Interviewer: We start with a nanobody against a Streptomyces oxidoreductase, possibly just one domain of it.

Target: MTTNDSLVLRVAGRPVGRYITRPELPARLSPRPYLHPVTTLSGTAVTELSPADHLHHLGVGVAVPGVEGHNFWGGRTYVRDQGPTELDNHGSQRHTAYQLRDPDGFVEELRWMASAGELLRERRTVAATELTDTAWALDFTFSLTNTTGAPVSIGRSR

Starting nanobody: QVQLVESGGGSVQAGGSLRLSCAASGTTDRLRVMGWFRQAPGKEREGVAALNIILGRTYYADSVKGRFTVSLDNAKNTVYLQMNSLKPEDTALYYCAAHTRLGSLYRRESNIDYWGQGTQVTVSA

Predicted structure:
């Protein structure tokens, strides 16, 4: 793994989270950047990656079951009156740039990609904010911009 | 490498308003947070208000919430402190402060990389 594939967030020099920029994931998991492990200041992990019963659960990140009929959550797609259904509709969130990289946070640009092209552009801001000498907060903010020129539906996959 | 210049201090009666300005110059591309500390006579310097330039978030000491507002002019690298409903206990030397770390606590002086010289605010009863 190269240094460009991940970065470590720090509070007062102490590691508190690892961000995977370009995870190597199969398409059915809707590849996307995520934070894992995220830890307390004493090193106790508070996140889980790909549990056996939900392989598409990837630490801390942004997951959306439906954007214009495309699955940005991973796994099966819920279809009304059928339940979880295997569809060929997975999107991905692709890293394009870090506009800012500090030891305690970053600003990232991503593109939300479907089979026919880009649906959305994202500006993601993540910061490890010191609260006290013994406590910290994860500050995770994102904004989505419609890049298609037509209305984009975000919501339940169907 | 960064210079901070405050202005707008002065004297006002209780209930009045003042607006402080802090212009940053020099190598300002690494600044992440700008804000204000104050020091009353015989007291420790304390954090008053801050604005995270990157996140767009504001922070206020409990003693000034609802009365003070911090804002930024991005084009001029200038932060403002609008102080309304001023009280005699707001009398202090007000310092502009800035630092280069994105997630640092605004109240901790040890995080501050640059200080202004201070501007006096005096609120009479």
């Amino acid at each position: 793994m190269t240094t460009n594939d991940s970065l470590v967030l720090r509070v007062a020099g102490r590691p508190v989270g690892r961000y995977i920029t370009r995870p190597e994931l199969p398409a059915r998991l809707s590849p996307r950047p995520y934070l894992h492990p995220v830890t307390t200041l004493s090193g106790t992990a508070v996140t889980e990656l790909s549990p056996a019963d939900h392989l598409h659960h990837l630490g801390v990140g942004v997951a959306v079951p439906g954007v214009e009929g495309h699955n940005f959550w991973g796994g099966r797609t819920y279809v009304r009156d059928q339940g979880p259904t295997e569809l060929d509709n997975h999107g991905s969130q692709r890293h394009t740039a870090y506009q800012l990289r500090d030891p305690d946070g970053f600003v990232e640009e991503l593109r939300w990609m479907a089979s026919a092209g880009e649906l959305l552009r994202e500006r993601r801001t993540v910061a490890a904010t010191e609260l006290t000498d013994t406590a910290w907060a994860l500050d995770f903010t994102f904004s989505l911009t419609n890049t298609t020129g037509a209305p984009v539906s975000i919501g339940r996959s169907r | 490498q960064v210079q901070l210049v405050e202005s707008g201090g002065g004297s006002v009666q209780a209930g009045g308003s003042l607006r402080l300005s802090c212009a940053a110059s020099g190598t300002t591309d690494r600044l992440r947070v700008m804000g204000w500390f104050r020091q009353a006579p015989g007291k420790e310097r304390e954090g008053v208000a801050a604005l995270n330039i990157i996140l767009g978030r504001t922070y206020y000491a409990d003693s000034v919430k609802g009365r003070f507002t911090v804002s930024l002019d991005n084009a001029k690298n200038t932060v403002y402190l609008q102080m309304n409903s001023l009280k005699p206990e707001d009398t202090a030397l007000y310092y502009c402060a800035a630092h280069t770390r994105l997630g640092s606590l605004y109240r901790r002086e040890s995080n501050i990389d640059y200080w202004g010289q201070g501007t006096q605010v005096t609120v009479s009863a």

How does it sit?

Designer: Structures and binding effects here are all computed, not measured. Numbering runs sequentially along each chain, without an antibody scheme, and residues are the nanobody's unless marked as the target's.

Arg32 in CDR1 and Ile54 in CDR2 rest against target Leu100, and Arg32 forms a salt bridge with target Asp102. Leu55 meets target Thr125, while Arg57 pairs with target Asp139 and hydrogen-bonds to target Thr141. In CDR3, the backbones of Leu102 and Gly103 hydrogen-bond to target Asp104, and Arg108 pairs with target Glu130 and Asp133.

Interviewer: What does L55Y do to the leucine lying against target Thr125?

Designer: Predicted affinity decreases, and the model cannot place the nanobody reliably. The rigid ring may fit this strand surface poorly.

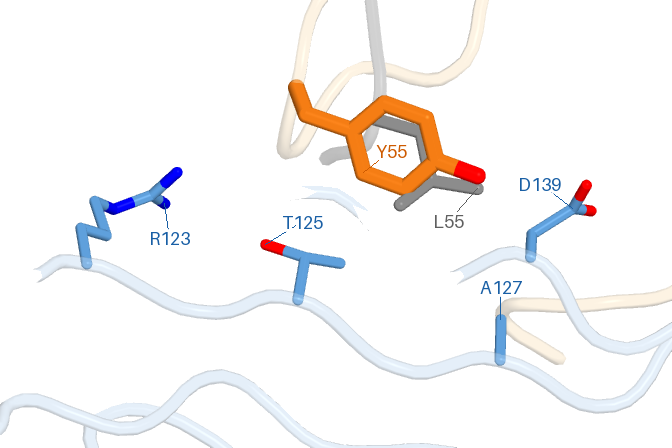
L55Y, with the old side chain gray, the new one orange, and target Thr125, Ala127 and Asp139 blue. Each close-up shows one of several predicted models, with close polar atoms joined by dashes; the description keeps to bonds found in a majority of the models.

Interviewer: And L102P+G103K+L105F? Leu102 and Gly103 bond to target Asp104, Leu102 also contacts target Gly105 and Ala127, and Leu105 has no lasting partner.

Designer: Predicted affinity is far lower, with no dependable pose. Proline lacks an amide hydrogen and lysine adds bulk, so either might disturb the backbone bonds.

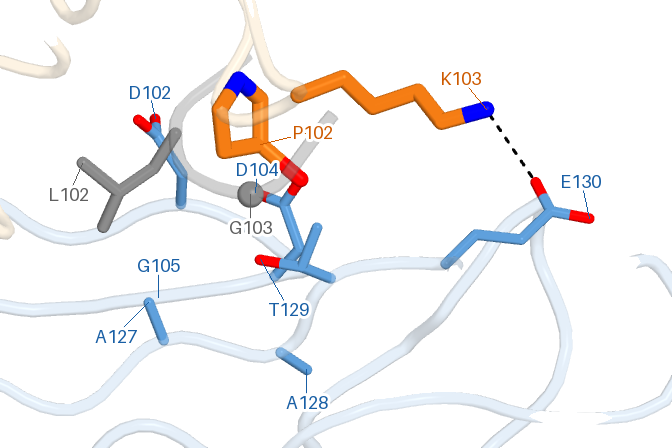
L102P and G103K near target Asp104, Gly105 and Ala127.

Interviewer: What about R107N, where the arginine grazes target Leu131?

Designer: Predicted affinity is essentially unchanged, so the starting design stays. Asn107 makes no persistent contact, while Leu105 settles against target Leu131. The arginine seems dispensable.

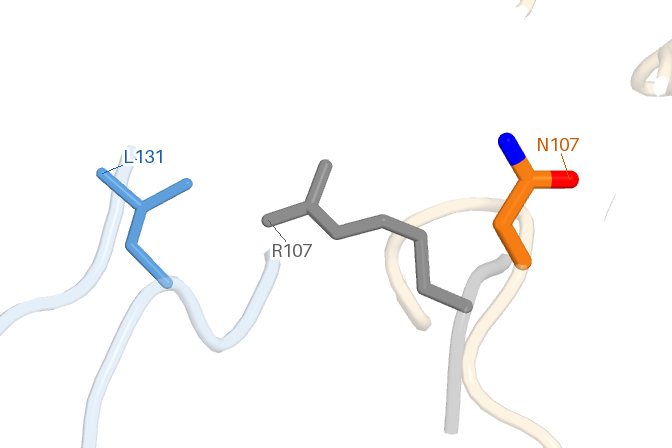
R107N beside target Leu131.

Interviewer: L102I+L105P+R107N repeats that mutation, also changing the unengaged Leu105 and Leu102, which meets target Asp104, Gly105 and Ala127. What follows?

Designer: Predicted affinity increases, making this the best design so far. Ile102 keeps the backbone bond and lies against target Asp102 and Gly105, and Pro105 meets target Glu130. Leu55 trades target Thr125 for target Asp139, and Arg57 loses target Thr141. Branched isoleucine and rigid proline may steady the loop, though their contributions cannot be separated. All three mutations carry forward.

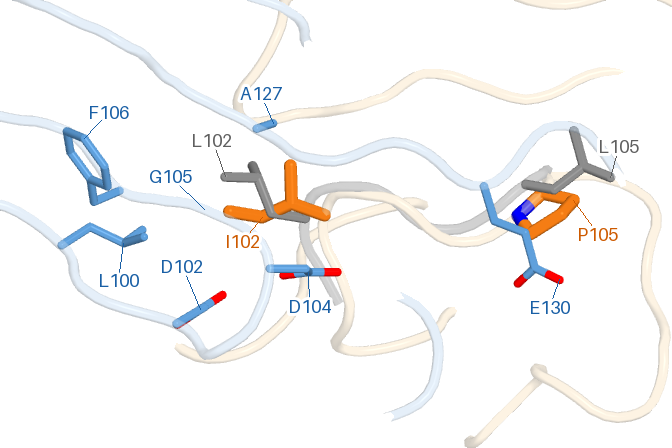
L102I and L105P with target Asp102, Gly105 and Glu130.

Interviewer: From there, R57K+I102L+G103W? Arg57 pairs with target Asp139, Ile102 sits as you describe, and Gly103 bonds to target Asp104 and the backbone of target Glu130.

Designer: This candidate is much less likely to bind, by the model, and has no reliable placement. Tryptophan may crowd the close backbone approach, though the other mutations could contribute.

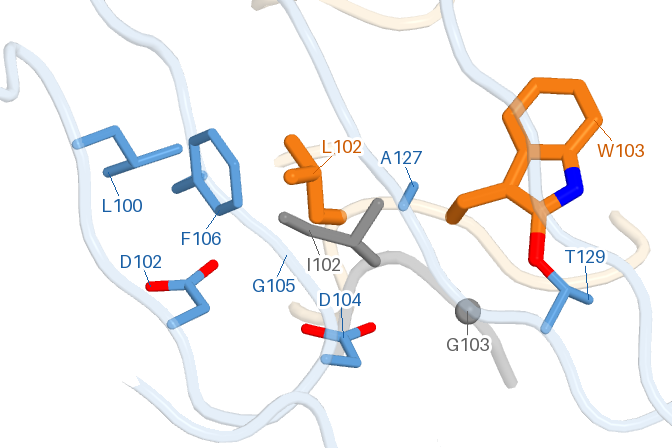
I102L and G103W near target Asp102, Asp104 and Thr129.

Interviewer: How about L55M+R101G+I102L? Leu55 touches target Ala127 and Asp139, Arg101 brushes target Asp104, and Ile102 covers target Asp102 and Gly105.

Designer: Predicted affinity decreases sharply. Met55 keeps both contacts and adds target Thr125, Gly101 still brushes target Asp104, and Leu102 resumes its starting contacts. These hardly explain the loss; perhaps glycine loosens the loop.

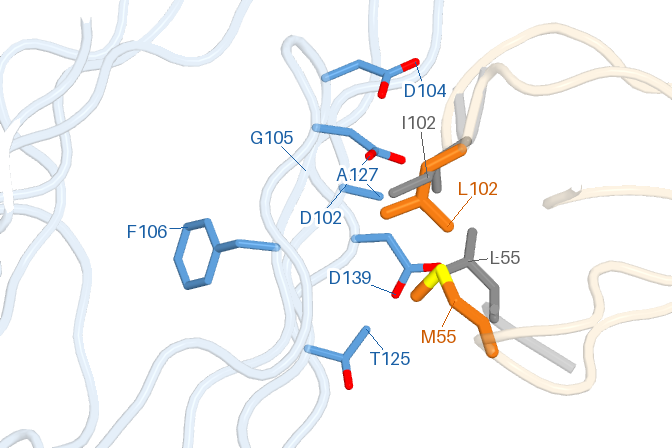
I102L and L55M with target Gly105, Thr125, Ala127 and Asp139.

Interviewer: And R30K+P105Y+R108P? Arg30 skims target Asp102, while Pro105 and Arg108 both engage target Glu130.

Designer: It is predicted to destabilize the complex greatly. Tyr105 contacts target Thr129 and Leu131 and hydrogen-bonds to target Asp139, but Lys30 and Pro108 hold nothing steadily. Gly103 swaps its bond to target Glu130 for one to target Thr129, and Leu55 leaves target Asp139. The new contacts apparently cannot replace the lost ones, including Arg108's salt bridge.

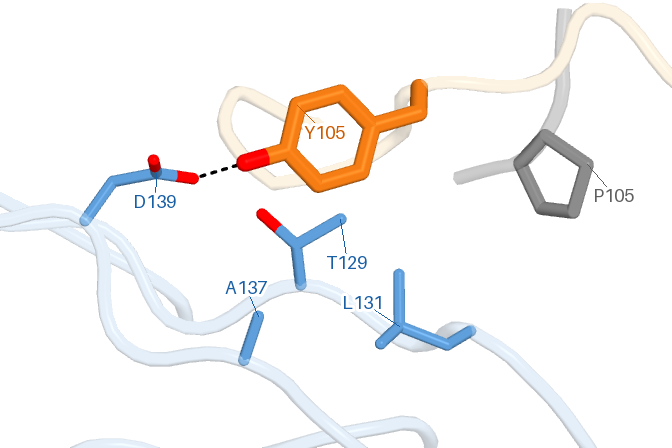
P105Y with target Thr129, Leu131 and Asp139, the old binder overlaid on the new pose.

Interviewer: I102Q+S104Y+P105V replaces the isoleucine on target Asp102 and Gly105, a serine grazing target Asp104, and the proline on target Glu130. How does it fare?

Designer: Predicted affinity is much lower, and no convincing pose emerges. Lost nonpolar packing or an altered loop shape could be responsible.

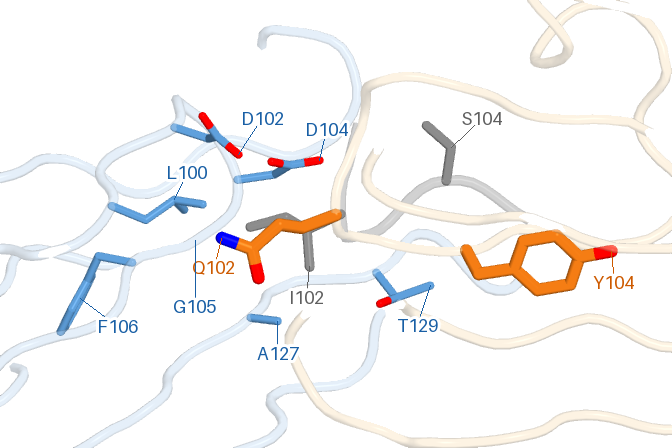
I102Q and S104Y near target Asp102, Asp104 and Gly105.

Interviewer: What of N111Y, where the asparagine has no regular target contact?

Designer: It is expected to reduce affinity. Tyr111 hydrogen-bonds to target Glu130, but Ile102's packing moves from target Asp102 to target Asp104 and Ala127. That shift may cost more than the bond provides.

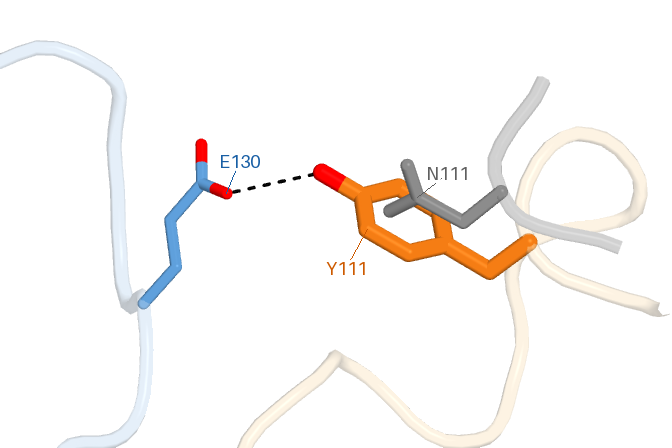
N111Y beside target Glu130.

Interviewer: And S104R, at the serine lightly touching target Asp104?

Designer: Predicted affinity is lower. Arg104 only skims target Ala12, Asp104 and Glu130, forming no salt bridge. Ile102 shifts as in the previous candidate and loses its backbone bond to target Asp104. The added charge seems to gain little while unsettling the loop.

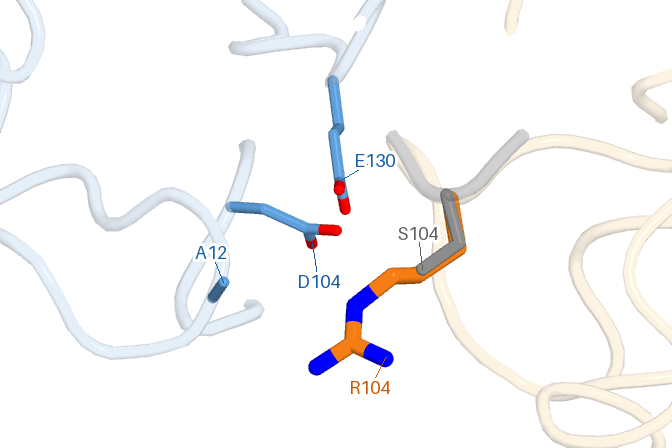
S104R with target Ala12, Asp104 and Glu130.

Interviewer: What does I102Q do alone, replacing the side chain against target Asp102 and Gly105?

Designer: Predicted affinity decreases steeply, leaving no trustworthy pose. Despite the nearby acids, this spot appears to prefer compact nonpolar packing to a flexible polar amide.

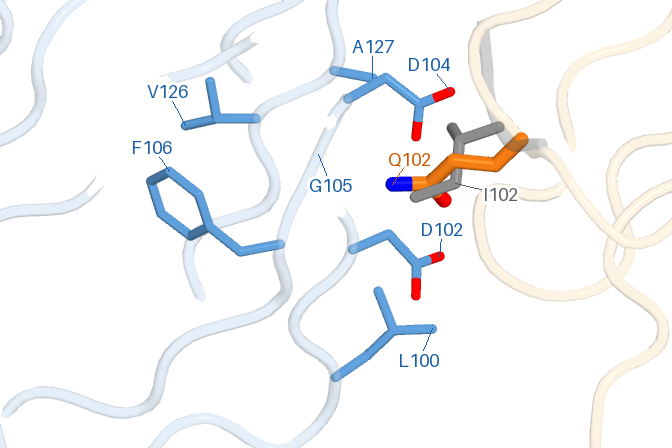
I102Q near target Asp102, Asp104 and Gly105.

Interviewer: And G103Y, where glycine's backbone bonds to target Asp104 and Glu130?

Designer: By the model, binding is far less likely, and the placement is uncertain. Glycine has only a hydrogen for a side chain, so a ring probably prevents the close approach those bonds need.

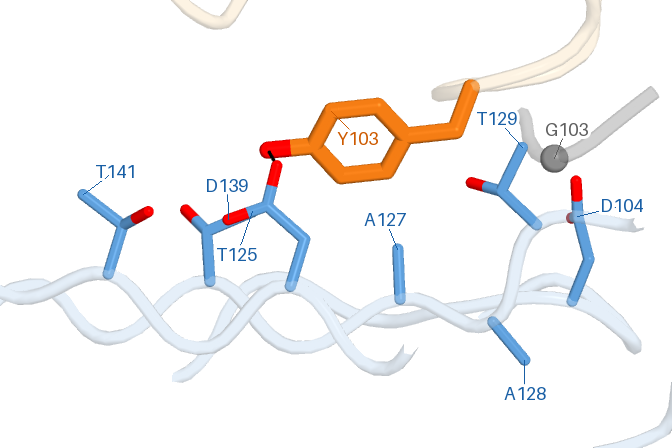
G103Y near target Asp104, Ala127 and Thr129.

Interviewer: I102H+G103S+P105L changes residues touching target Asp102, Asp104, Gly105 and Glu130. What is predicted?

Designer: The combination is expected to reduce affinity. His102 hydrogen-bonds to target Asp102 and Asp104, Leu105 contacts target Glu130 and Leu131, and Ser104 bonds to target Glu130's backbone. Ser103, however, loses glycine's backbone bonds, which may outweigh those gains.

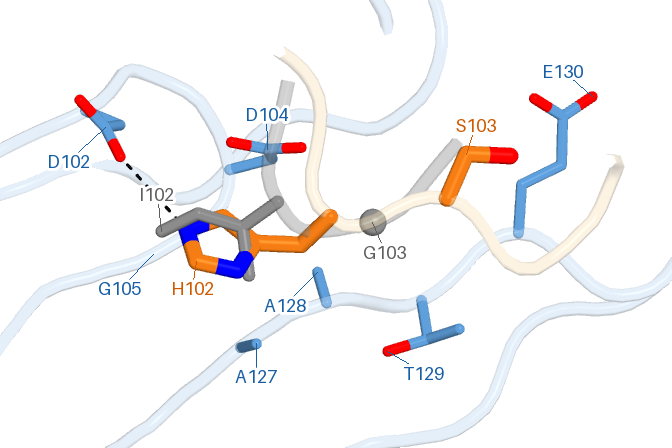
I102H and G103S with target Asp102, Asp104 and Glu130.

Interviewer: What about Y106F, where the tyrosine makes no sustained target contact?

Designer: Predicted affinity is higher, and the mutation joins the best design so far. Phe106 makes no sustained contact either, so the interface does not explain it. Removing the hydroxyl might help the loop settle against the nanobody itself.

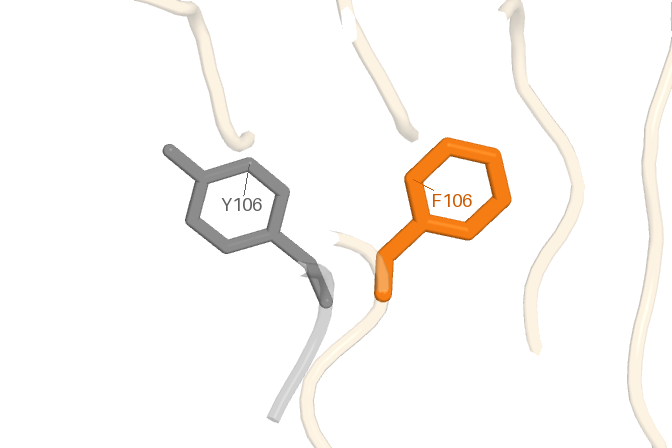
Y106F, with no target residue near enough to draw.

Interviewer: On that design, S104L+P105V+R108N? Ser104 brushes target Asp104, Pro105 rests on target Glu130, and Arg108 pairs with that glutamate.

Designer: It is predicted to destabilize the complex substantially. Leu104 remains marginal, Val105 only grazes target Thr129 and Glu130, and Asn108 has no stable partner. A weakened hold on the glutamate is a plausible cause.

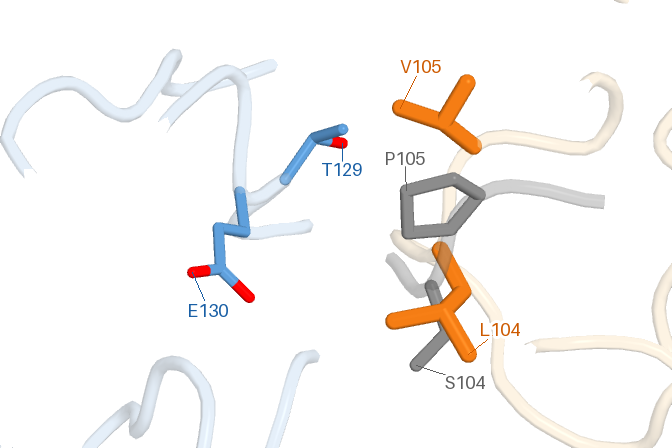
P105V and S104L near target Thr129 and Glu130.

Interviewer: And G103M, at the glycine bonded to target Asp104 and Glu130?

Designer: Predicted affinity is far lower, without a reliable pose. Even a flexible side chain of this size seems too much, or the loop may need backbone angles that favor glycine.

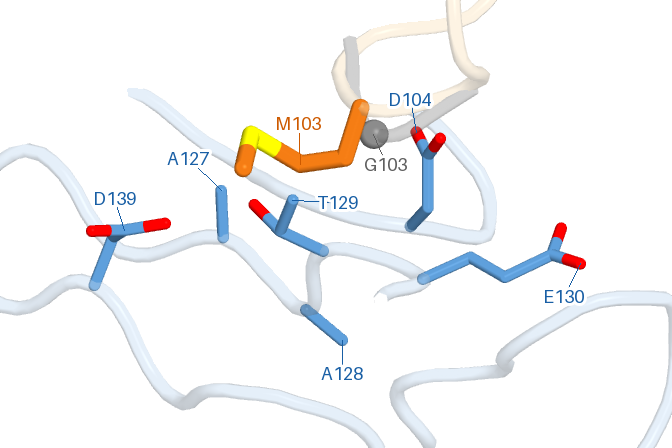
G103M overlaid on the earlier design's pose, near target Asp104, Thr129 and Glu130.

Interviewer: What about I54W+L55P+G103S? Ile54 touches target Leu100, Leu55 covers target Ala127 and Asp139, and Gly103 makes those same backbone bonds.

Designer: This is expected to reduce affinity greatly, and the model finds no secure placement. Tryptophan's bulk, proline's constraint on CDR2 and the loss of glycine could each contribute.

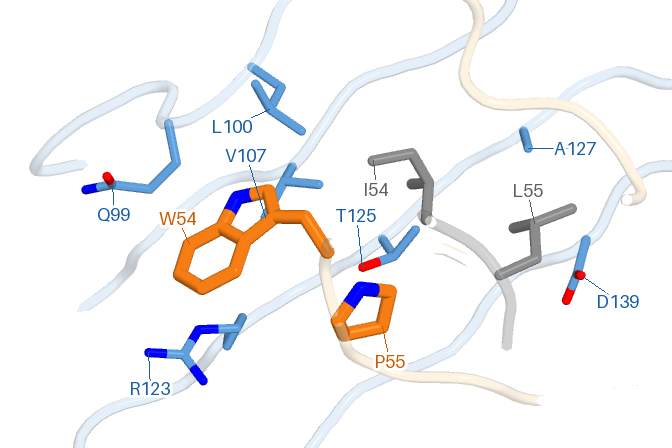
I54W and L55P near target Leu100, Ala127 and Asp139.

Interviewer: Which design is best overall?

Designer: The one carrying L102I+L105P+Y106F+R107N. Its predicted affinity is far higher than the starting design's, with moderate confidence in the modelled interface.

Final nanobody: QVQLVESGGGSVQAGGSLRLSCAASGTTDRLRVMGWFRQAPGKEREGVAALNIILGRTYYADSVKGRFTVSLDNAKNTVYLQMNSLKPEDTALYYCAAHTRIGSPFNRESNIDYWGQGTQVTVSA

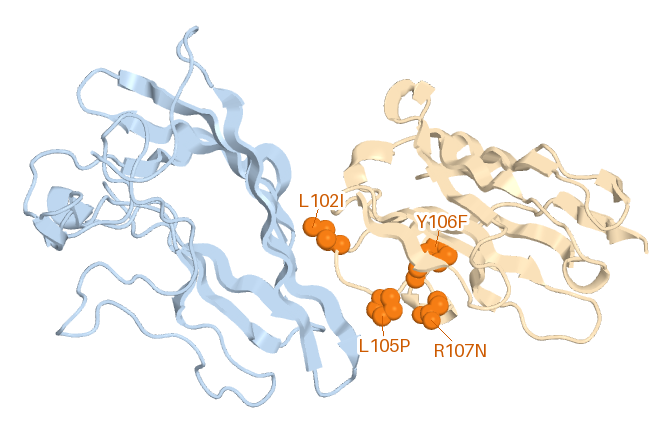
The whole final complex, with the target pale blue, the nanobody pale orange, and side chains that differ from the start as orange spheres.

Interviewer: What does this target want from a binder?

Designer: The predictions favor arginines paired with its acids: Arg32 with target Asp102, Arg57 with target Asp139, and Arg108 with target Glu130, although no single mutation isolates their value. Between these, they favor modest aliphatic side chains lying on the strands: Ile54 on target Leu100, Leu55 on target Ala127 and Asp139, and Ile102 on target Asp102 and Gly105.

In CDR3, they favor Gly103, whose backbone bonds to target Asp104 and Glu130, along with Pro105 against that glutamate and Phe106 outside the direct contacts. They argue against replacing Gly103, or placing tyrosine at nanobody position 55 or glutamine at 102. They also discourage adding peripheral contacts at the expense of the loop's existing packing and backbone bonds.